The target is an archaeal protein containing an Mrr domain, from the type IV restriction endonuclease family. The binding site spans several strands and the helices and loops around them, mixing hydrophobic side chains with polar and charged ones.

Target sequence: MSFVEKTLTDLAKHVFSEKYEFIKGPHKFKGNSGKSWTFDAIVKTKLNTFGLFIRDWKREISITQLRQLHKACIDTNIQGGIMVCNITTDFSREYSTQFGIQLLSRGHLISTLKRRQFQNDF

The binder is a helical minibinder of 91 residues.

Starting sequence: SVEEAHEAYIGRLVRAALKANAAQMEQLLFMVKLLLALLPSEEAHRVLRKIKEEGERYLKEQGASEETLRLFRNMVARLKAVLDEWDAAAQ

Modelled complex:
């Protein structure tokens, strides 16, 4: 199975659907501030709801986007944020961790799915 | 390697935990919960044990407050309960 041709959204759906409910967006939430925020997907656990931003950019993820996701979660009372993108750096990983944002690259998603296939073959 | 990636992640996590208040520690809990859900059960338990051991060592070495240590230990205990719940559901 080739994962290279799949969209970031499709990869995220496959990764999260194993243990979570993945609900493809767009999903609009009105924040406490009155601002409207749009999540590209929602991931639900038994007890929690997480909001996803999906940024399919050829360049590294910007800190501005990570800050916007953090603000969106706070303003909408979404319990945590997931940033899905193509390219991360040490800086973006450190920044996202500081705000409790799970940062997943295309490579992380593909690696996760390949590991599941490998384990099934044993 | 996967082990090197986990060690780097744990390093970032414990540094964030040192400065975390209760609300920030809750955000870290959810972040780690998402990571553990991506791993096979045995690996998830192993990573959580490393988080516990390395986190307590680091926080004590850095002189973390009693409240910070309490919050961190509570986060780890709650994550352990999640792993046990997932294991039970898989049977």
């Amino acid at each position: 199975m080739s994962f290279v041709e799949k969209t970031l959204t499709d990869l995220a759906k496959h990764v999260f659907s194993e243990k979570y409910e993945f609900i493809k967006g767009p999903h609009k939430f009105k924040g406490n501030s009155g601002k409207s925020w749009t999540f590209d997907a929602i991931v639900k656990t038994k007890l929690n709801t997480f909001g996803l931003f999906i940024r399919d950019w050829k360049r590294e993820i910007s800190i501005t986007q990570l800050r916007q996701l953090h603000k969106a979660c706070i303003d909408t009372n979404i319990q945590g944020g997931i940033m899905v993108c193509n390219i991360t750096t040490d800086f973006s990983r450190e920044y996202s961790t500081q705000f409790g944002i799970q940062l997943l690259s295309r490579g992380h998603l593909i690696s996760t799915l390949k590991r599941r296939q490998f384990q099934n073959d044993f | 390697s996967v082990e090197e990636a986990h060690e780097a992640y744990i390093g970032r996590l414990v540094r964030a935990a040192l400065k975390a208040n209760a609300a920030q520690m809750e955000q870290l809990l959810f972040m780690v919960k998402l990571l553990l859900a991506l791993l096979p059960s045995e690996e998830a338990h192993r990573v959580l044990r490393k988080i516990k051991e390395e986190g307590e060592r680091y926080l004590k070495e850095q002189g973390a407050s009693e409240e910070t240590l309490r919050l961190f230990r509570n986060m780890v205990a709650r994550l352990k309960a999640v792993l046990d719940e997932w294991d039970a559901a898989a049977q």

All structures and binding outcomes here are computed predictions, not measurements. Each variant is built on and compared with the parent sequence, meaning the best design so far, and its mutations carry forward only if it ranks higher. Mutations are always in the binder.

## Lys33Gln and Trp86Leu

Lys33, on binder helix 2, hydrogen-bonds to target Asn48, while Trp86, on helix 4, grazes target Tyr20. What Lys33Gln and Trp86Leu do, basically, is reduce predicted binding sharply. No reliable complex emerges. The shorter glutamine may miss the hydrogen bond, or the binder may need tryptophan's bulk.

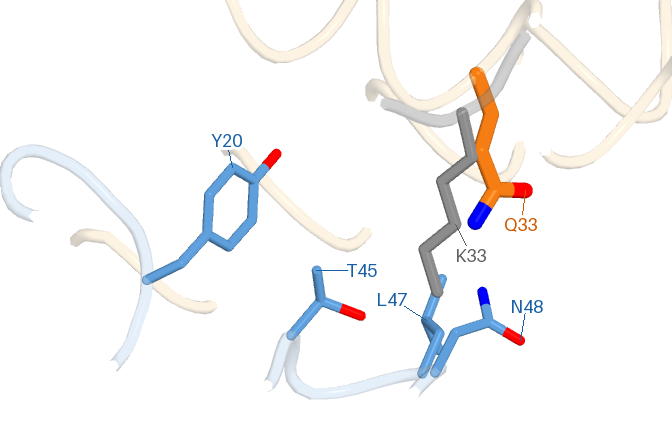
Lys33Gln, with the old side chain in gray, the new one in orange, and target Tyr20, Thr45, Leu47 and Asn48 in blue. Dashes in these pictures mark polar contacts in a single prediction; the description keeps to bonds found in a majority of the models.

## Tyr9Met and Leu36Lys

Tyr9, on binder helix 1, brushes target Gln102, and Leu36, on helix 2, just reaches target Lys19. Binding-wise, the variant with Tyr9Met and Leu36Lys is predicted to be badly impaired. Its placement is uncertain, and such light original contacts do not explain the loss.

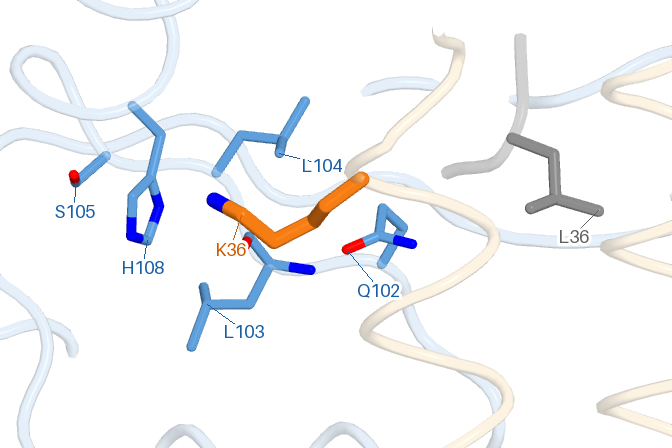
Leu36Lys, overlaid on the parent's pose, with target Gln102, Leu104 and His108.

## Leu28Phe and Leu35Gln

Both leucines sit on binder helix 2, Leu28 lightly touching target Thr97 and Gly100, and Leu35 skimming target Gln102. The computed binding call for Leu28Phe with Leu35Gln is a large loss. The binder finds no clear position. A bulkier ring or a new polar group could disturb its helix packing.

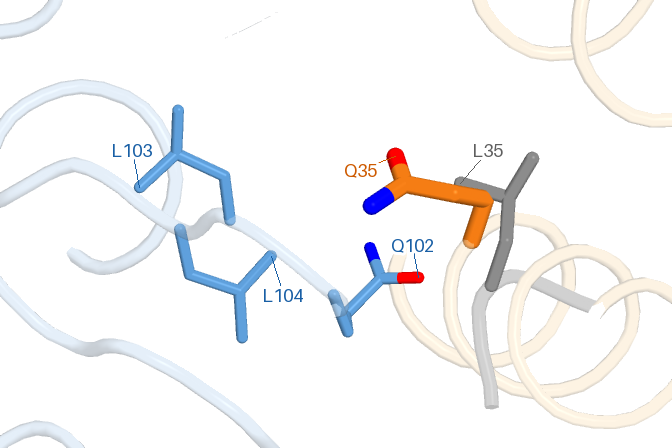
Leu35Gln with target Gln102, Leu103 and Leu104.

## Val2Glu and Arg12His

On binder helix 1, Val2 grazes target Arg115, while Arg12 lies against target Arg93, Glu94 and Thr97, despite sharing Arg93's positive charge. Where Val2Glu and Arg12His are made, predicted affinity falls steeply. There is no dependable pose to inspect. Histidine may lack the reach this patch needs, although Val2Glu could also contribute.

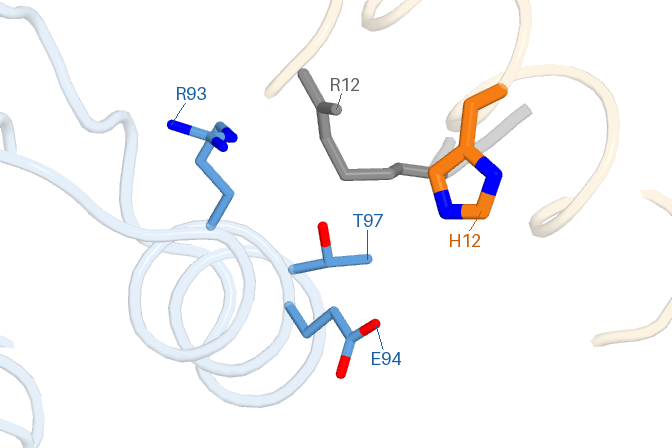
Arg12His with target Arg93, Glu94 and Thr97.

## Phe30Ala

Phe30, on binder helix 2, rests against target Asn48, Phe50 and Gln79. Carrying Phe30Ala, the binder forms a modelled interaction far weaker than that of the parent sequence. It no longer docks convincingly, probably because alanine's methyl group cannot replace an aromatic ring against target Phe50.

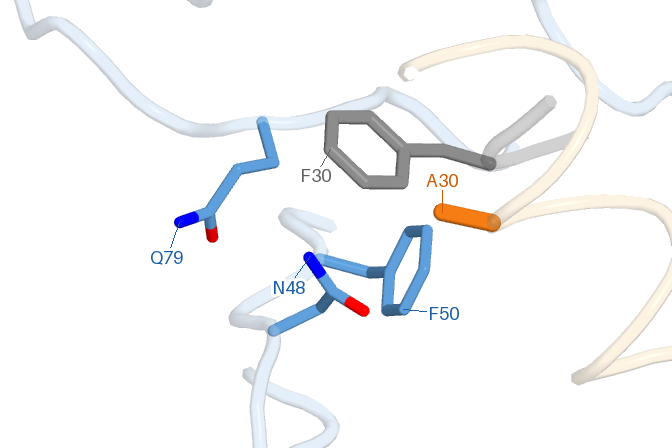
Phe30Ala with target Asn48, Phe50 and Gln79.

## Arg12Met and Gln27Thr

Binder Arg12 leans on target Arg93, Glu94 and Thr97, while Gln27, on helix 2, only skims target His70, Phe99 and Gly100. Predicted binding, given Arg12Met and Gln27Thr, drops a long way. The complex is unresolved. Methionine removes the like-charge pairing with target Arg93, but perhaps also a useful attraction to Glu94. Threonine's share of the loss cannot be separated out.

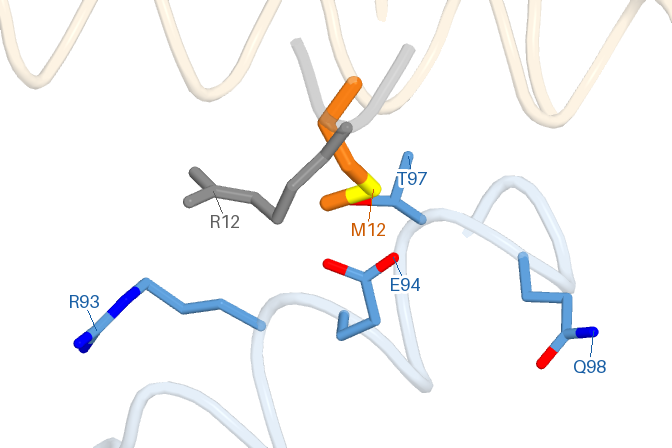
Arg12Met, overlaid on the parent's pose, with target Arg93, Glu94, Thr97 and Gln98.

## Gln27Arg and Leu35Phe

Both binder positions make only glancing contact, Gln27 with target His70, Phe99 and Gly100, and Leu35 with target Gln102. What Gln27Arg and Leu35Phe do is boost predicted binding greatly, and both join the parent sequence.

Arg27 lies against target Ile74 and hydrogen-bonds to the backbone of target Ile78 and Gln79. Phe35 lightly touches target Gln102 and His108, and binder Leu28 now settles onto target Thr97. Arginine plausibly suits this spot because its long stem can cover a hydrophobic side chain while its tip reaches a loop's carbonyls. The contacts point toward Arg27, but neither mutation is tested alone.

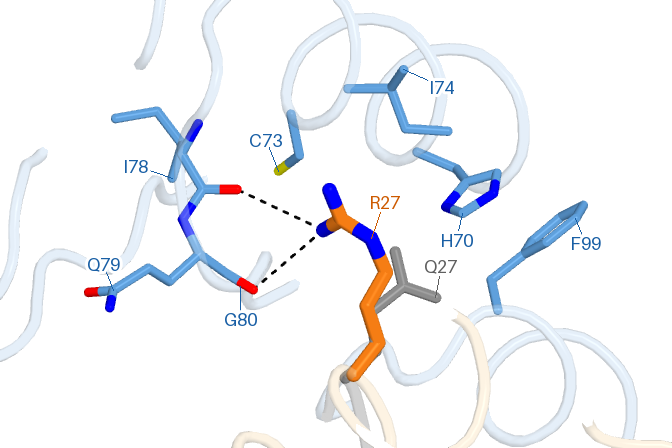
Gln27Arg with target His70, Ile74, Ile78, Gln79 and Phe99.

## Leu39His

Leu39, in the loop after binder helix 2, has marginal contact with target Arg115. Binding-wise, the Leu39His variant is computed to be severely impaired. No trustworthy pose results. That faint contact explains little, though leucine may support the binder's own fold in a way the more polar histidine cannot.

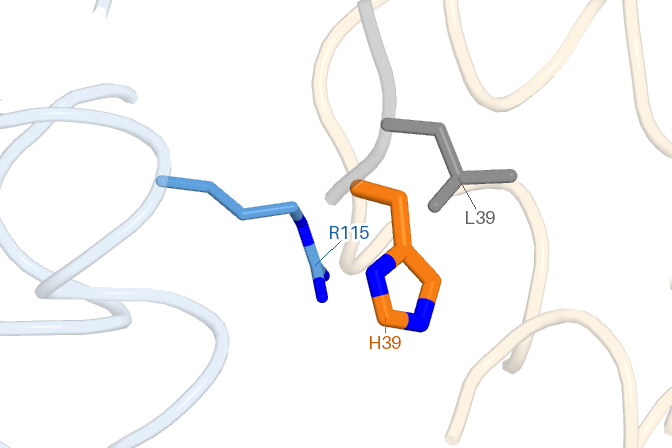
Leu39His with target Arg115.

## Arg12Lys

Binder Arg12 sits against target Arg93, Glu94 and Thr97, and Arg12Lys keeps its positive charge. The predicted binding call is a heavy loss, with no well-defined complex. Charge alone therefore seems insufficient. Arginine's length and flat guanidinium group probably matter, which also fits the histidine and methionine variants.

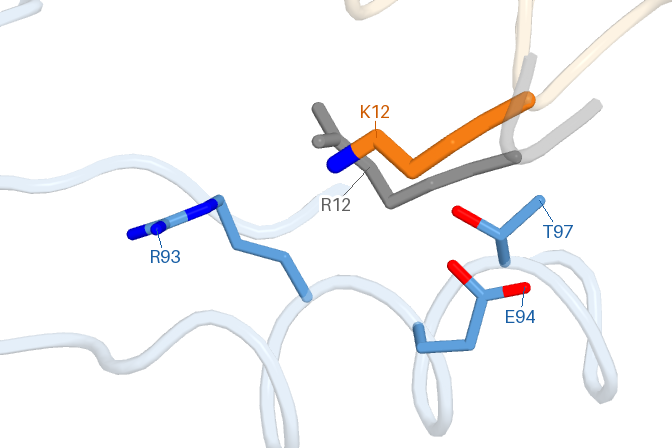
Arg12Lys with target Arg93, Glu94 and Thr97.

## Ala16Asn and Ala37Ile

Ala16, on binder helix 1, nestles against target Thr97, and Ala37, on helix 2, against target Tyr20. Where Ala16Asn and Ala37Ile are made, expected affinity plunges.

Ile37 still meets target Tyr20, but Asn16 only brushes target Glu94, Thr97 and Gln98. Binder Arg27 loses its hydrogen bond to target Ile78, and binder Leu28 its packing on Thr97. One or both larger side chains may be nudging the binder out of position.

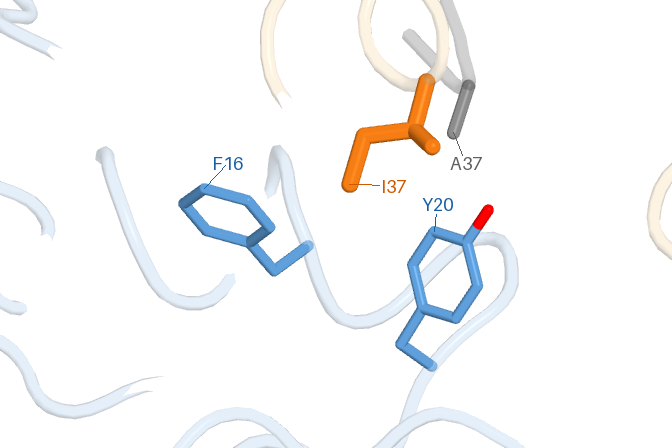
Ala37Ile with target Phe16 and Tyr20.

## Phe30Tyr and Met31Ala

Binder Phe30 contacts target Asn48, Phe50 and Gln79. Its neighbor Met31 spreads across target Thr97, Gly100, Ile101 and Gln102. Carrying Phe30Tyr and Met31Ala, the binder is predicted to interact much more weakly than the parent sequence does.

Tyr30 keeps the ring's contacts and adds a hydrogen bond to target Gln79. Ala31 retains only its contact with target Gly100 and a backbone hydrogen bond to Gln102, while binder Ala16 and Leu28 both lose their packing on target Thr97. Here the lost packing apparently outweighs the new bond.

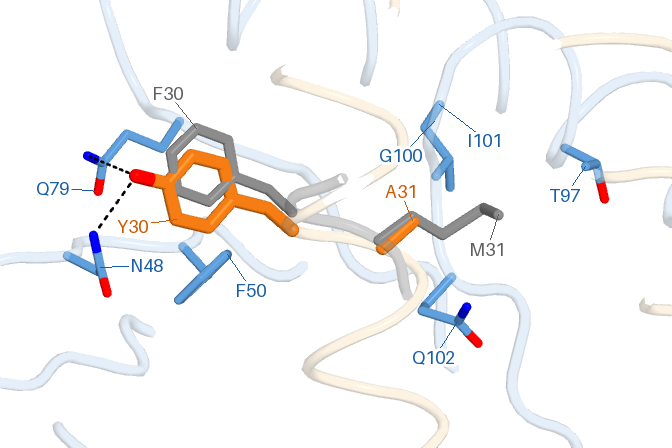
Phe30Tyr and Met31Ala with target Phe50, Gln79, Thr97, Gly100 and Gln102.

## Arg12Leu and Phe30Ser

Binder Arg12 covers the target patch around Glu94, and binder Phe30 the one around Phe50. Modelled binding, given Arg12Leu and Phe30Ser, drops drastically. No credible docking remains. This fits the earlier single mutations, since leucine lacks the guanidinium group and serine lacks the ring.

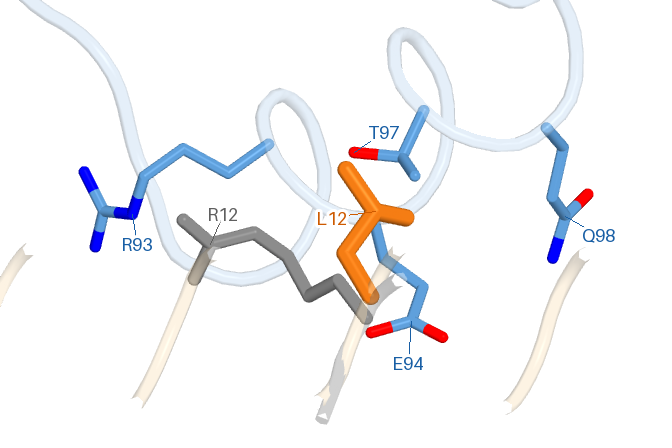
Arg12Leu, overlaid on the parent's pose, with target Arg93, Glu94, Thr97 and Gln98.

## Met31Arg

Binder Met31 fills the space beside target Thr97, Gly100, Ile101 and Gln102. What Met31Arg does, basically, is cut predicted binding deeply. The binder cannot be placed with confidence. A likely reason is the cost of burying a larger, charged group where flexible, nonpolar methionine fits.

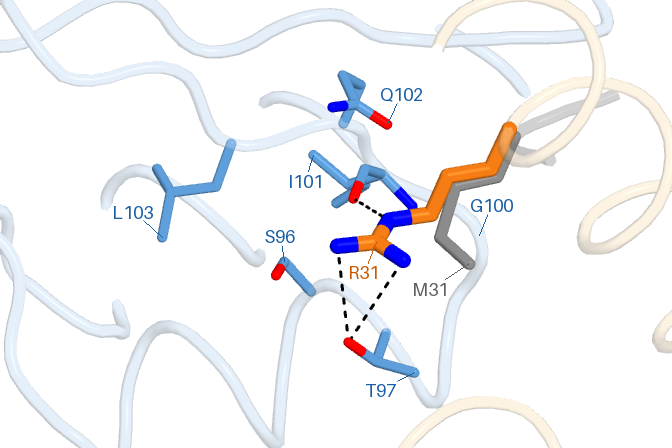
Met31Arg with target Thr97, Gly100, Ile101 and Gln102.

## Arg27Asn and Phe30Gln

Binder Arg27 engages target Ile74 and the backbone of Ile78 and Gln79, while binder Phe30 meets target Asn48, Phe50 and Gln79. Binding-wise, the variant with Arg27Asn and Phe30Gln is predicted to be greatly impaired.

Asn27 merely grazes target Phe99 and Gly100, Gln30 hardly reaches the ring's former partners, and binder Ala16 loses its packing on target Thr97. The smaller amides seem unable to span this surface.

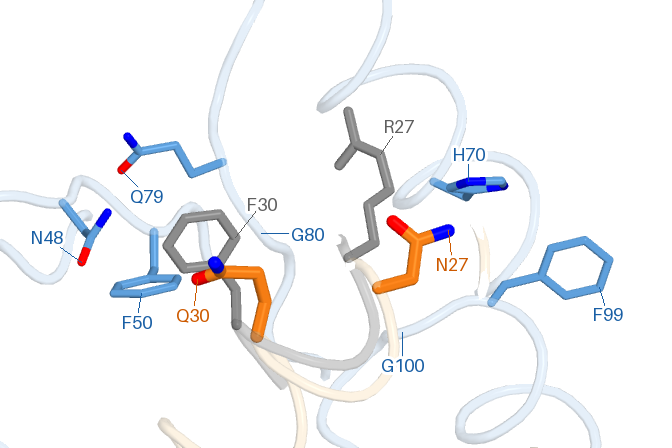
Arg27Asn and Phe30Gln with target Asn48, Phe50, Gln79, Phe99 and Gly100.

## Leu34Ile

Leu34, on binder helix 2, sits against target Phe50, Ile82 and Gln102. The computed binding call for Leu34Ile is a gain, and the mutation enters the parent sequence.

Ile34 keeps those partners and adds target Phe16 and Tyr20, while binder Trp86 now rests on target Lys19. Isoleucine is the same size as leucine but branches closer to the backbone, so the benefit probably comes from a better shape match to this aromatic cluster.

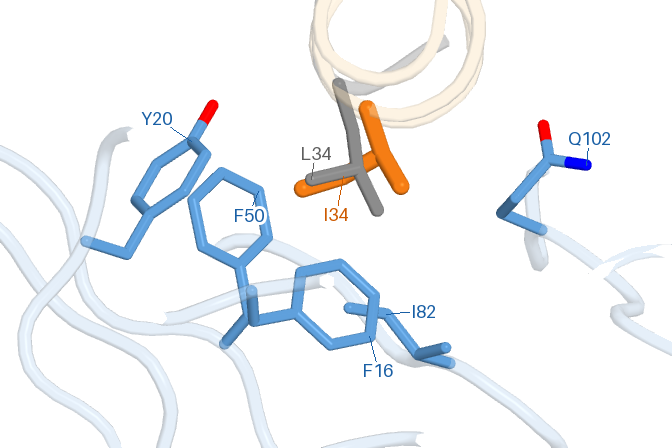
Leu34Ile with target Phe16, Tyr20, Phe50, Ile82 and Gln102.

## Met31Ala and Ala37Ser

Binder Met31 covers target Thr97 and Gly100 through Gln102. Binder Ala37 touches target Tyr20 and makes a backbone hydrogen bond to target Lys19. Where Met31Ala and Ala37Ser are made, predicted affinity is roughly preserved, and the parent sequence stays as it is.

Ala31 contacts target Gly100 and makes a backbone hydrogen bond to Gln102, while Ser37 both touches and hydrogen-bonds to target Tyr20. Binder Leu38 gains packing on target Phe16, but binder Ile34 and Phe35 lose theirs on target Tyr20 and His108, respectively. Met31Ala is tolerated here, unlike alongside Phe30Tyr. Ser37 or Ile34 may compensate, or Tyr30 may have contributed to that earlier loss.

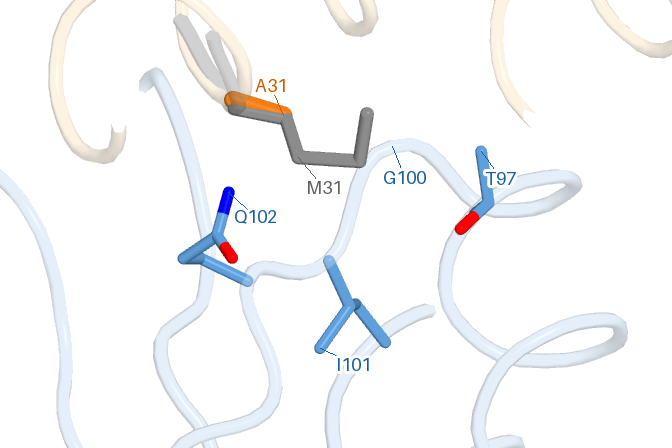
Met31Ala with target Thr97, Gly100, Ile101 and Gln102.

## What this target wants

The best design carries Gln27Arg, Leu34Ile and Leu35Phe, and its predicted binding is far better than that of the starting sequence.

Final sequence: SVEEAHEAYIGRLVRAALKANAAQMERLLFMVKIFLALLPSEEAHRVLRKIKEEGERYLKEQGASEETLRLFRNMVARLKAVLDEWDAAAQ

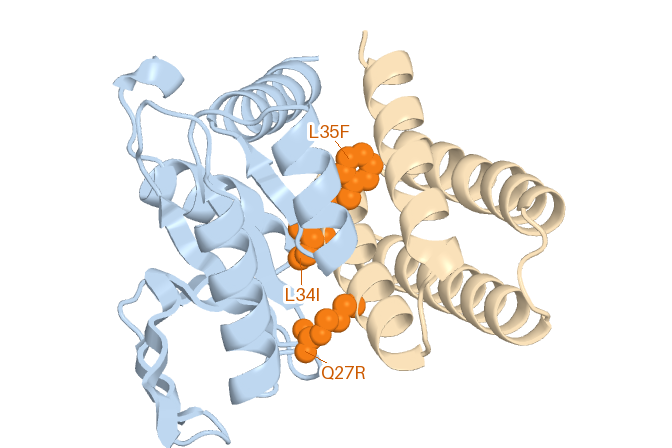
The final complex, with the target in pale blue, the binder in pale orange, and the side chains changed by Gln27Arg, Leu34Ile and Leu35Phe as orange spheres.

The predictions favor an interface centered on a hydrophobic face of binder helix 2. They prefer an aromatic ring at position 30 against target Phe50, and isoleucine over leucine at 34. Arginine at 27, reaching the target's loop backbone, is favored together with phenylalanine at 35, which ends up against target Gln102 and His108. Position 31 suits methionine, though alanine passes in one combination, and the leading designs keep small residues at 16 and 37.

On helix 1, the predictions favor arginine at 12, even over lysine. Salt bridges from binder Arg15 to target Glu94 and from binder Glu43 to target Arg115 also appear, as does binder Leu38 against target Val15 and Leu104, but no variant tests them.

The predictions argue against removing the ring at 30, putting arginine at 31, or replacing Arg12 just because a like charge is nearby. They also warn against treating hydrophobic residues with little target contact, such as binder Leu39, as free to change.